YoeB is the ribonuclease toxin of the bacterial YefM–YoeB toxin–antitoxin pair, and here it was the target for a series of nanobody variants.

Target sequence: MSERKLAWTDEAWKDYIYWQSQDKKTLKRINKLIKETKSLPFEGIGKPEPLKENLSGFWSRRIDDTNRLVYAVDDDYLTIISCRYHYQL

Starting nanobody: QVQLQESGGGLVQPGGSLRLSCAASGFISRFSLLSWVRQAPGEGREWVSYINLYVGKTYYADSVKGRFTIARDNVKNTLYLLMDSLKSDDTAVYYCARIYNGYFDLGSDDGYDVWGQGTQVTVSS

Co-folded model of the target and the binder:
């Protein structure tokens, strides 16, 4: 089976560029999470969980205490929605 | 870049109705959350309603539930706020704003990354 294509929202790309200049450890963690998410979108590192209520339809993985990887998955794409800060419900 | 422009405000009697429009120019991602936020004179900003465009769910502050309806017209790239049973407490400047998904905080200006210029709604007896 083909791997899902990786897509970024403008917001997520801005977050990713931020990490390239600010903290390479965080960037490496994000890269590891994305690699695992492409093959195992709902399992694995970072305690993947479906978001509910106002963020229904999205999934989250833990980057660190402050930051989350928020993403959407369909048959064709893994789309990164954000990778900085922590959503609050 | 995305720009938001509100219209449809005005003077209305208590119990009346009004429809606000927010025209968006530029690209609005299907993963966006769009909102209405209001600010009464001398008060802080208060979120009113928002819509999750990805799954189509709508949300309302307790103060407006049952009276206000948020809706989106994807063809016209326009967000609406239908306001019924208006009260004097609804008098405010109403803003259309996009919620910043990375920092979801409806009570802070930092929770929004695009703002319109606002439209005045005045409910007077």
């Amino acid at each position: 089976m083909s791997e899902r294509k990786l897509a970024w929202t403008d917001e997520a790309w801005k977050d990713y560029i931020y990490w390239q200049s600010q903290d390479k450890k965080t960037l490496k963690r994000i890269n590891k999470l994305i690699k695992e998410t492409k093959s195992l979108p709902f399992e694995g590192i970072g305690k993947p969980e479906p978001l509910k209520e106002n963020l229904s339809g999205f999934w989250s993985r833990r980057i660190d205490d402050t930051n989350r990887l928020v993403y959407a998955v369909d048959d064709d794409y893994l789309t990164i929605i954000s990778c900085r800060y922590h959503y609050q419900l | 870049q995305v720009q938001l422009q509100e219209s449809g405000g005005g003077l209305v009697q208590p119990g009346g109705s009004l429809r606000l429009s927010c025209a968006a120019s530029g690209f609005i991602s299907r993963f966006s959350l769009l909102s209405w936020v209001r600010q009464a004179p001398g008060e802080g900003r208060e979120w009113v309603s928002y819509i999750n465009l990805y799954v189509g769910k709508t949300y309302y502050a307790d103060s407006v539930k049952g009276r206000f309806t948020i809706a989106r017209d994807n063809v016209k790239n326009t967000l609406y706020l239908l306001m019924d049973s208006l009260k004097s407490d609804d008098t405010a400047v109403y803003y259309c704003a996009r919620i910043y998904n990375g920092y979801f905080d409806l009570g802070s200006d930092d929770g929004y990354d695009v703002w319109g210029q606002g439209t005045q709604v005045t409910v007077s007896s």

The site on YoeB took in a helix carrying Glu11 and Asp15, a strand surface around Ala72, Asp74 and Ile81, the loop from Glu53 to Phe58, and the C-terminal stretch from Arg84 to Leu89. The nanobody's CDR1 and CDR2 lay against the strands and the loop, while CDR3 reached toward the helix and the C-terminus. Numbering is sequential along each chain and follows no antibody scheme. All structures and binding outcomes here were computed, and none came from an experiment.

## Design 1: Y103L

The binder with Y103L was predicted to outbind the starting nanobody. In CDR3, leucine rested against target Tyr85 as tyrosine had, so that contact apparently needed no aromatic ring. Elsewhere, binder Arg98 gained a salt bridge to target Asp10, and binder Asn101 settled against target Leu55, which may explain the gain. This became the baseline.

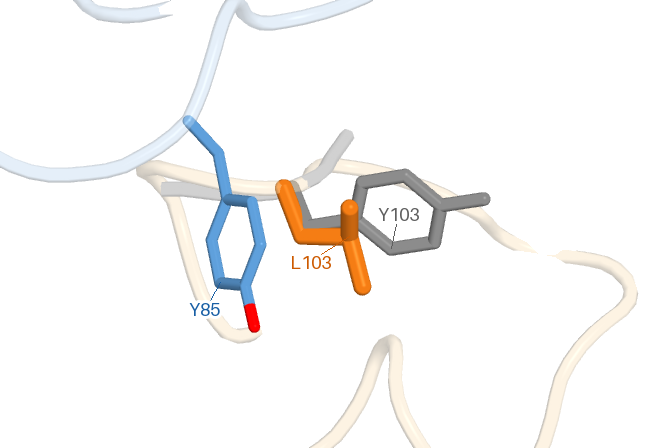
Y103L beside target Tyr85, with the old side chain in gray, the new one in orange and the target in blue. These views use one predicted model apiece and draw its polar contacts as dashes; a bond that most other predictions lack is treated as absent in the text.

## Design 2: Y112L

Y112L in CDR3 had a neutral influence on predicted binding. Neither side chain kept up a contact with YoeB. Binder Arg98 switched from target Asp10 to Glu11, and binder Phe104 gained a backbone hydrogen bond with target Gln88, while binder Asn101 and Gly102 lost theirs to Glu11. These shifts may have cancelled out, and the swap was not kept.

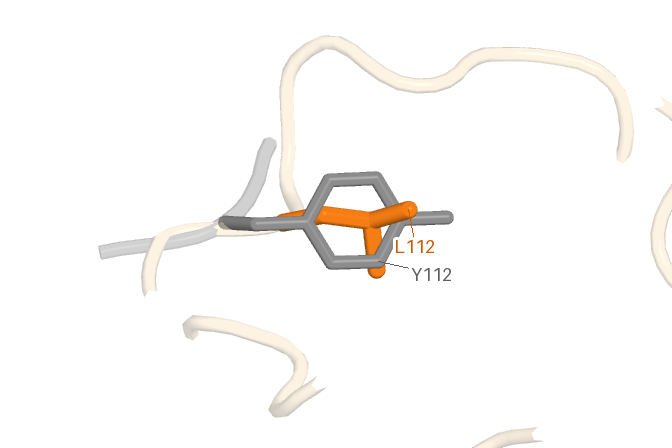
Y112L, with no target residue near enough to draw.

## Design 3: G102I

The G102I variant showed reduced binding in the prediction. Gly102 in CDR3 had hydrogen-bonded through its backbone to target Glu11 and the main chain of target Tyr87. The variant could not be placed reliably, but a branched side chain would plausibly crowd so close an approach.

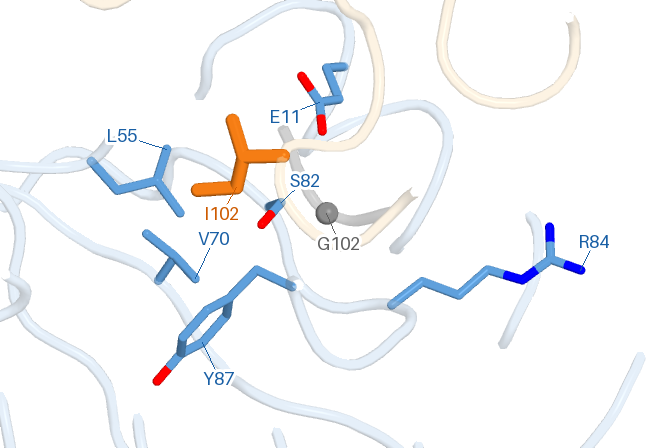
G102I laid onto the baseline pose, among target Glu11, Leu55, Val70, Ser82 and Tyr87.

## Design 4: N52K and N101L

The binder with N52K and N101L was predicted to fall far short of the baseline. Asn52 in CDR2 had hydrogen-bonded to the backbone of target Asn54 and Ser56. Asn101 in CDR3 had lain against target Leu55 and Ile81, its backbone bonded to target Glu11. No dependable pose emerged. Lysine may be too long to replace Asn52, though either swap could have been responsible.

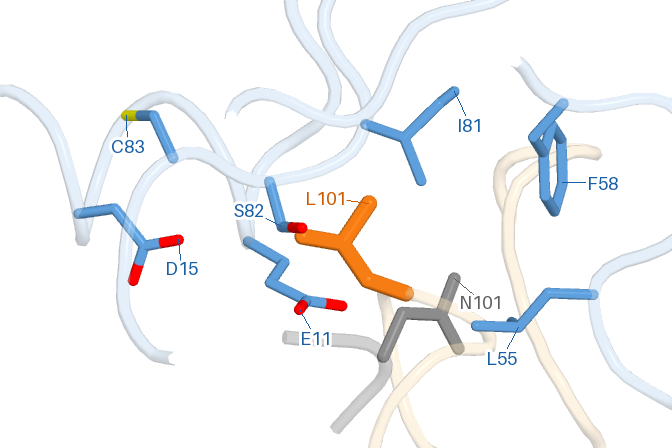
N101L laid onto the baseline pose, near target Glu11, Leu55, Phe58 and Ile81.

## Design 5: Y54P and Y100F

Together, Y54P and Y100F strongly disfavored modelled binding. Tyr54 in CDR2 had covered target Gly57, Phe58 and Ala72, while Tyr100 in CDR3 had leaned on target Glu11 and Tyr85 and hydrogen-bonded to Asp15. Proline removed the aromatic ring from one and phenylalanine the hydroxyl from the other. The resulting pose was uncertain, and the costs could not be separated.

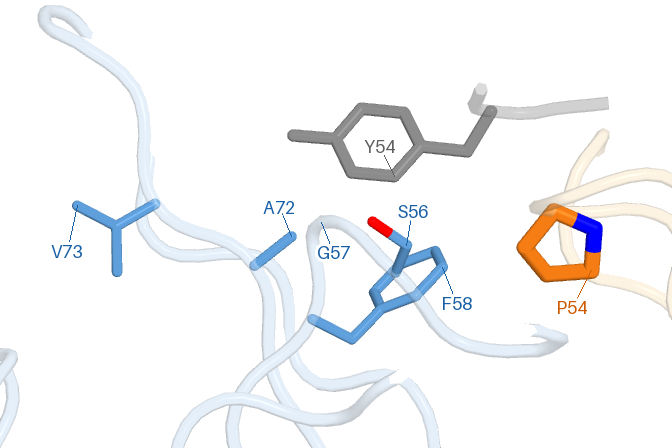
Y54P near target Gly57, Phe58 and Ala72.

## Design 6: Y54S

The Y54S variant showed sharply reduced predicted binding. It had no well-defined position on YoeB, but serine is presumably too short to cover target Gly57, Phe58 and Ala72 as the binder's tyrosine had. Changing this position alone was enough for a large loss.

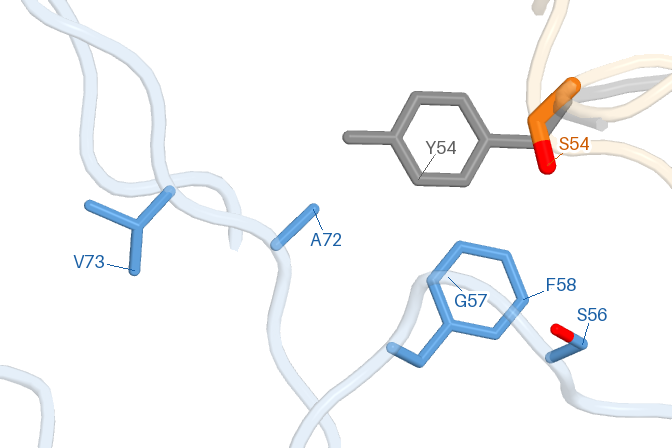
Y54S superimposed on the baseline pose, by target Gly57, Phe58 and Ala72.

## Design 7: Y54I

The binder with Y54I was computed to underperform the baseline by a wide margin. Again the complex was poorly defined. Isoleucine is hydrophobic but branched, which suggests that the target patch at Gly57, Phe58 and Ala72 needed the flat shape of tyrosine as well as its nonpolar surface.

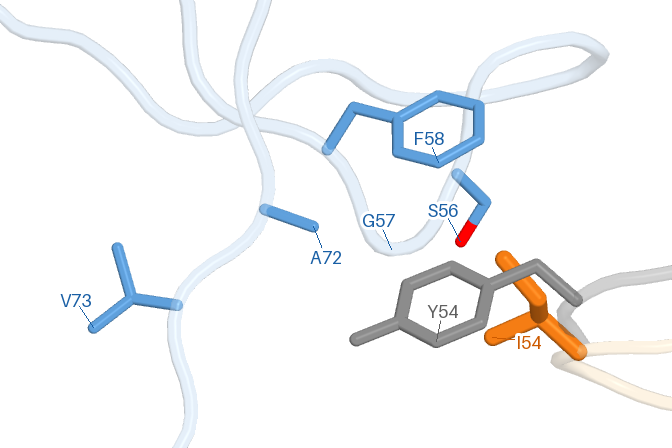
Y54I superimposed on the baseline pose, by target Ser56, Gly57, Phe58 and Ala72.

## Design 8: D113K

D113K in CDR3 disfavored predicted binding. Binder Asp113 had sat near the like charge of target Glu11, so reversing its charge might have been expected to help. The lysine variant gave no trustworthy pose, however, and the contacts did not explain the loss.

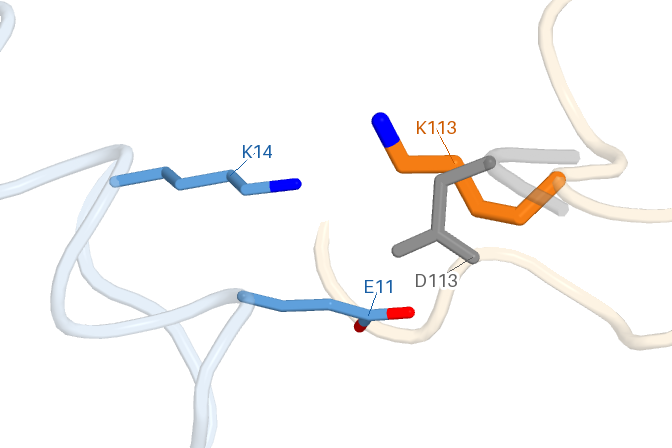
D113K with target Glu11 and Lys14.

## Design 9: G102Q and F104Y

The variant with G102Q and F104Y showed greatly reduced binding in the model. In the baseline, binder Gly102 had made backbone hydrogen bonds to target Glu11 and Tyr87, and binder Phe104 had rested on target Asn54. Crowding by glutamine or an awkwardly placed tyrosine hydroxyl could have disturbed CDR3, but there was no reliable structure to judge from.

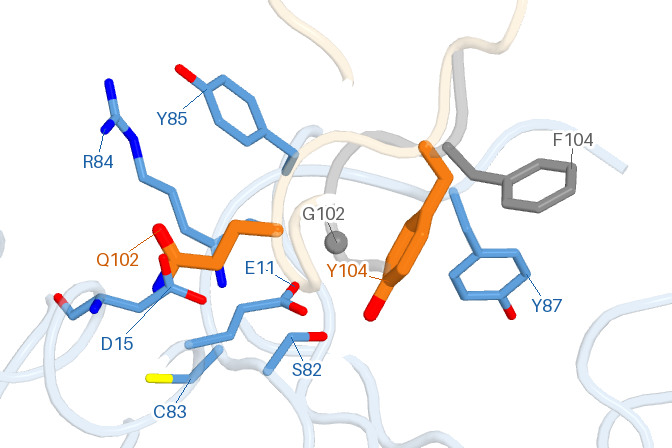
G102Q and F104Y laid onto the baseline pose, with target Glu11, Asp15, Tyr85 and Tyr87.

## Design 10: Y54W

The binder with Y54W was predicted to bind far less well than the baseline. It found no convincing placement, so an aromatic side chain was apparently not sufficient. The larger indole may not fit where tyrosine had lain over target Gly57, Phe58 and Ala72.

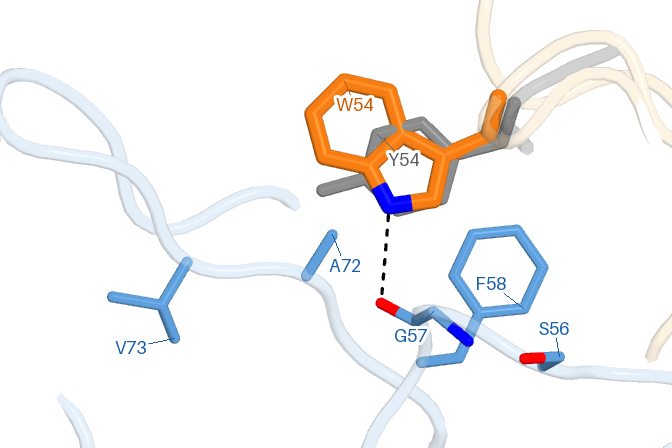
Y54W near target Gly57, Phe58, Ala72 and Val73.

## Design 11: S29F and G102M

S29F in CDR1 combined with G102M in CDR3 disfavored computed binding. Binder Ser29 had only grazed target Thr9, whereas binder Gly102 had held its backbone against target Glu11 and Tyr87. The new pose was unresolved. The earlier G102I result makes methionine the likelier cause, although phenylalanine could have contributed.

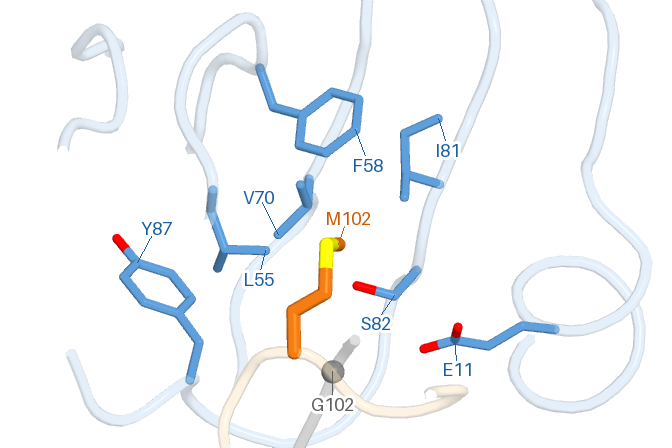
G102M laid onto the baseline pose, among target Glu11, Leu55, Val70, Ile81 and Tyr87.

## Design 12: Y50Q and N101S

The variant with Y50Q and N101S showed improved predicted binding. Gln50 in CDR2 preserved the tyrosine's hydrogen bond and packing with target Asn54. Binder Ser101 merely brushed target Ile81 and Ser82, giving up the asparagine's packing and its backbone bond to target Glu11.

Binder Leu33 gained contact with target Asn54, and binder Arg98 moved its salt bridge from target Asp10 to Glu11. Meanwhile, binder Tyr100 came away from target Tyr85, and binder Gly102 lost its bond to Glu11. These contacts did not readily explain the gain, and neither swap could be credited alone. Both joined Y103L in the new baseline.

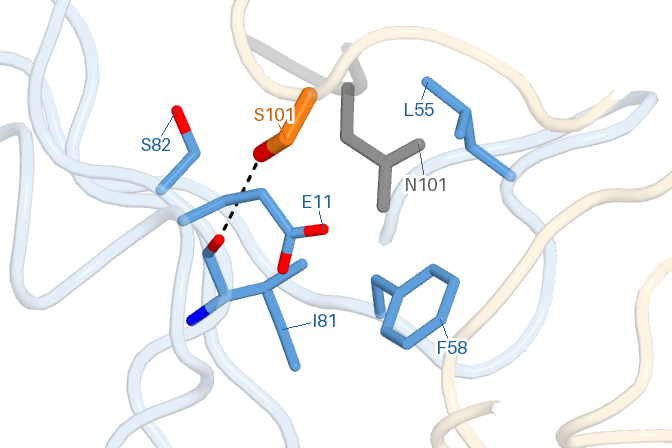
N101S with target Glu11, Leu55, Ile81 and Ser82.

## Design 13: N52Q and L103Y

The binder with N52Q and L103Y was predicted to trail the new baseline badly. Binder Leu103 had no persistent contact in that baseline, while binder Asn52 still bonded to the backbone of target Asn54 and Ser56. The variant could not be positioned with confidence. Glutamine's extra methylene may have misplaced the amide, but L103Y also undid a favorable swap, so the blame could be shared.

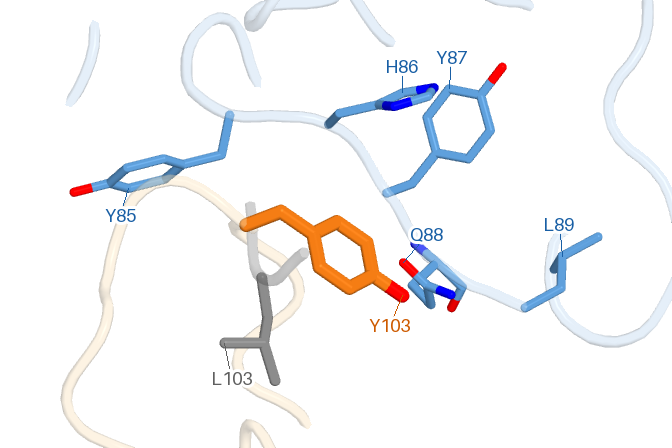
L103Y laid onto the baseline pose, alongside target Tyr85 through Leu89.

## Design 14: R30Y and G102L

R30Y and G102L together strongly disfavored predicted binding. Arg30 in CDR1 had formed a salt bridge with target Asp74, and tyrosine made no lasting contact in its place. Binder Leu102 reached target Leu55, whereas glycine had skimmed target Ser82 and Arg84 through His86. The lost charge pair, a displaced CDR3 or both could account for the drop.

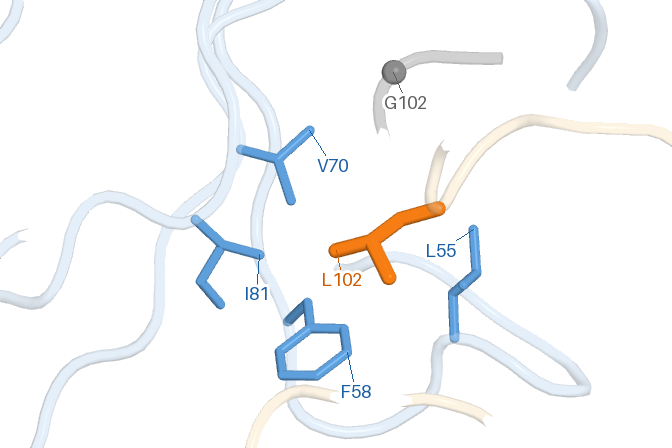
G102L with the old binder laid onto the new pose, near target Leu55, Phe58, Val70 and Ile81.

## Design 15: S101T

The S101T variant showed greatly improved binding in the prediction. Where serine had made only glancing contact, binder Thr101 packed against target Ile81 and hydrogen-bonded to target Glu11 through both side chain and backbone.

Binder Tyr100 regained target Tyr85, and the backbone of binder Gly102 bonded to target Glu11 and His86. Target Glu11 lost its salt bridge with binder Arg98 but was also no longer close to binder Asp113. Threonine's added methyl group probably helped seat the loop on Ile81 while orienting the hydroxyl. The swap was carried into the baseline.

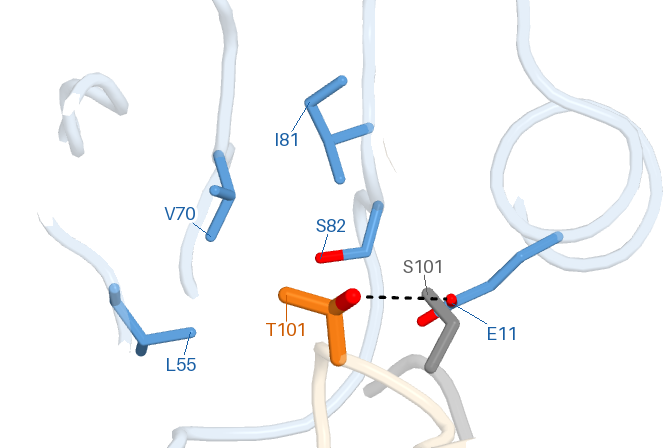
S101T with target Glu11, Leu55, Val70, Ile81 and Ser82.

## Design 16: Q50K

The binder with Q50K was predicted to underperform this baseline severely. Binder Gln50 had hydrogen-bonded to target Asn54, which lysine scarcely contacted, and binder Leu33 lost its packing against target Asn54 and Phe58. Since tyrosine and glutamine had both made the hydrogen bond, a neutral polar group seemed better suited here than a flexible, charged one.

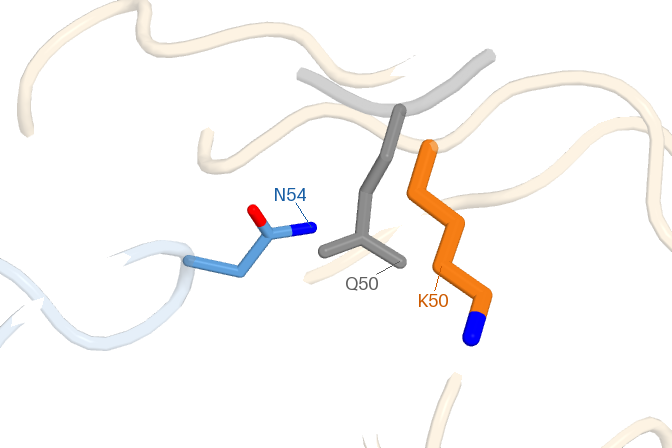
Q50K beside target Asn54.

## Design 17: G102L

G102L on its own strongly disfavored modelled binding. Leucine pressed against target Leu55 and Val70, but the glycine's backbone bonds to target Glu11, His86 and Tyr87 were gone. Although binder Leu103 picked up target Tyr87, binder Tyr100 lost target Asp15 and Tyr85, and binder Leu33 lost target Leu55. Burying the leucine apparently cost CDR3 more in hydrogen bonding and fit than it returned.

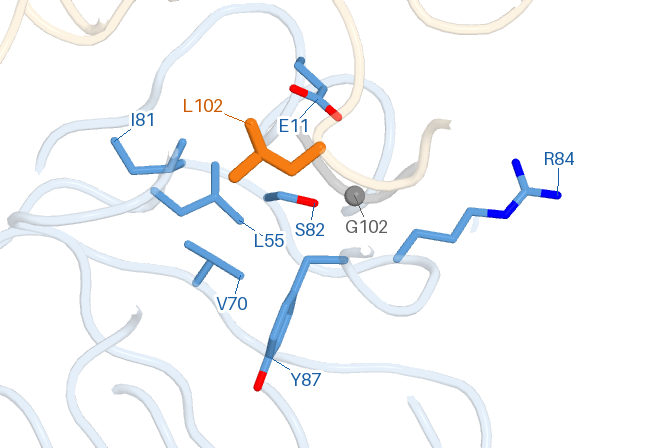
G102L among target Glu11, Leu55, Val70 and Tyr87.

## Design 18: Y54F and Y100F

The variant with Y54F and Y100F showed much weaker predicted binding. Binder Phe54 still covered target Gly57, Phe58 and Ala72, but binder Phe100 kept neither the hydrogen bond to target Asp15 nor the packing against target Glu11 and Tyr85.

Binder Thr101 lost its backbone bond to Glu11, and binder Asp113 again came near that like charge. In CDR1, Phe31 and Leu33 lost target Thr9 and Phe58, respectively. The pattern pointed toward the Tyr100 hydroxyl, though neither swap was tried alone.

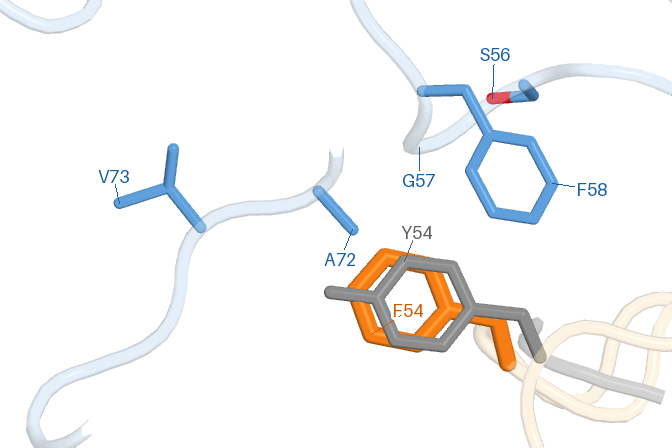
Y54F with target Gly57, Phe58 and Ala72.

## What YoeB wants from a binder

Design 15 ranked best overall, differing from the start by Y50Q, N101T and Y103L. It was predicted to bind far better than the starting nanobody, with a confidently modelled interface.

Final nanobody: QVQLQESGGGLVQPGGSLRLSCAASGFISRFSLLSWVRQAPGEGREWVSQINLYVGKTYYADSVKGRFTIARDNVKNTLYLLMDSLKSDDTAVYYCARIYTGLFDLGSDDGYDVWGQGTQVTVSS

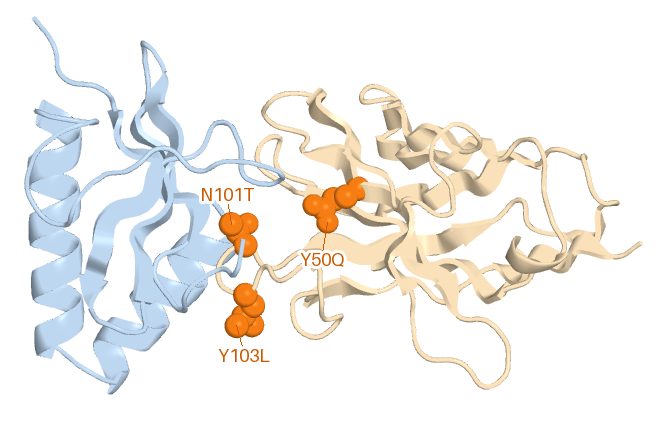
The whole final complex, with YoeB in pale blue, the nanobody in pale orange and the side chains that differ from the start as orange spheres.

The predictions favor a CDR3 that runs close to the target's helix and C-terminus. That means tyrosine at binder position 100 to reach target Asp15, threonine at 101 to engage target Glu11 and Ile81, and glycine at 102, whose backbone bonds to target Glu11, His86 and Tyr87. Leucine is preferred to tyrosine at 103, against target Tyr85. Binder Phe104 completed this stretch, resting on target Asn54, Leu55 and Leu89.

In CDR2, they favor a neutral hydrogen-bonding residue at 50 facing target Asn54, and tyrosine at 54 over target Gly57, Phe58 and Ala72. They also support keeping binder Asn52 against the target loop's backbone and binder Arg30 opposite target Asp74, although these were changed only in paired swaps. Binder Phe31 and Leu33 supplied hydrophobic packing and were never varied.

The predictions argue against bulk at binder position 102, lysine at 50 or 113, serine, isoleucine or tryptophan at 54, and probably removal of the hydroxyl at 100. On this surface, they favor added packing that leaves the close backbone hydrogen bonds intact.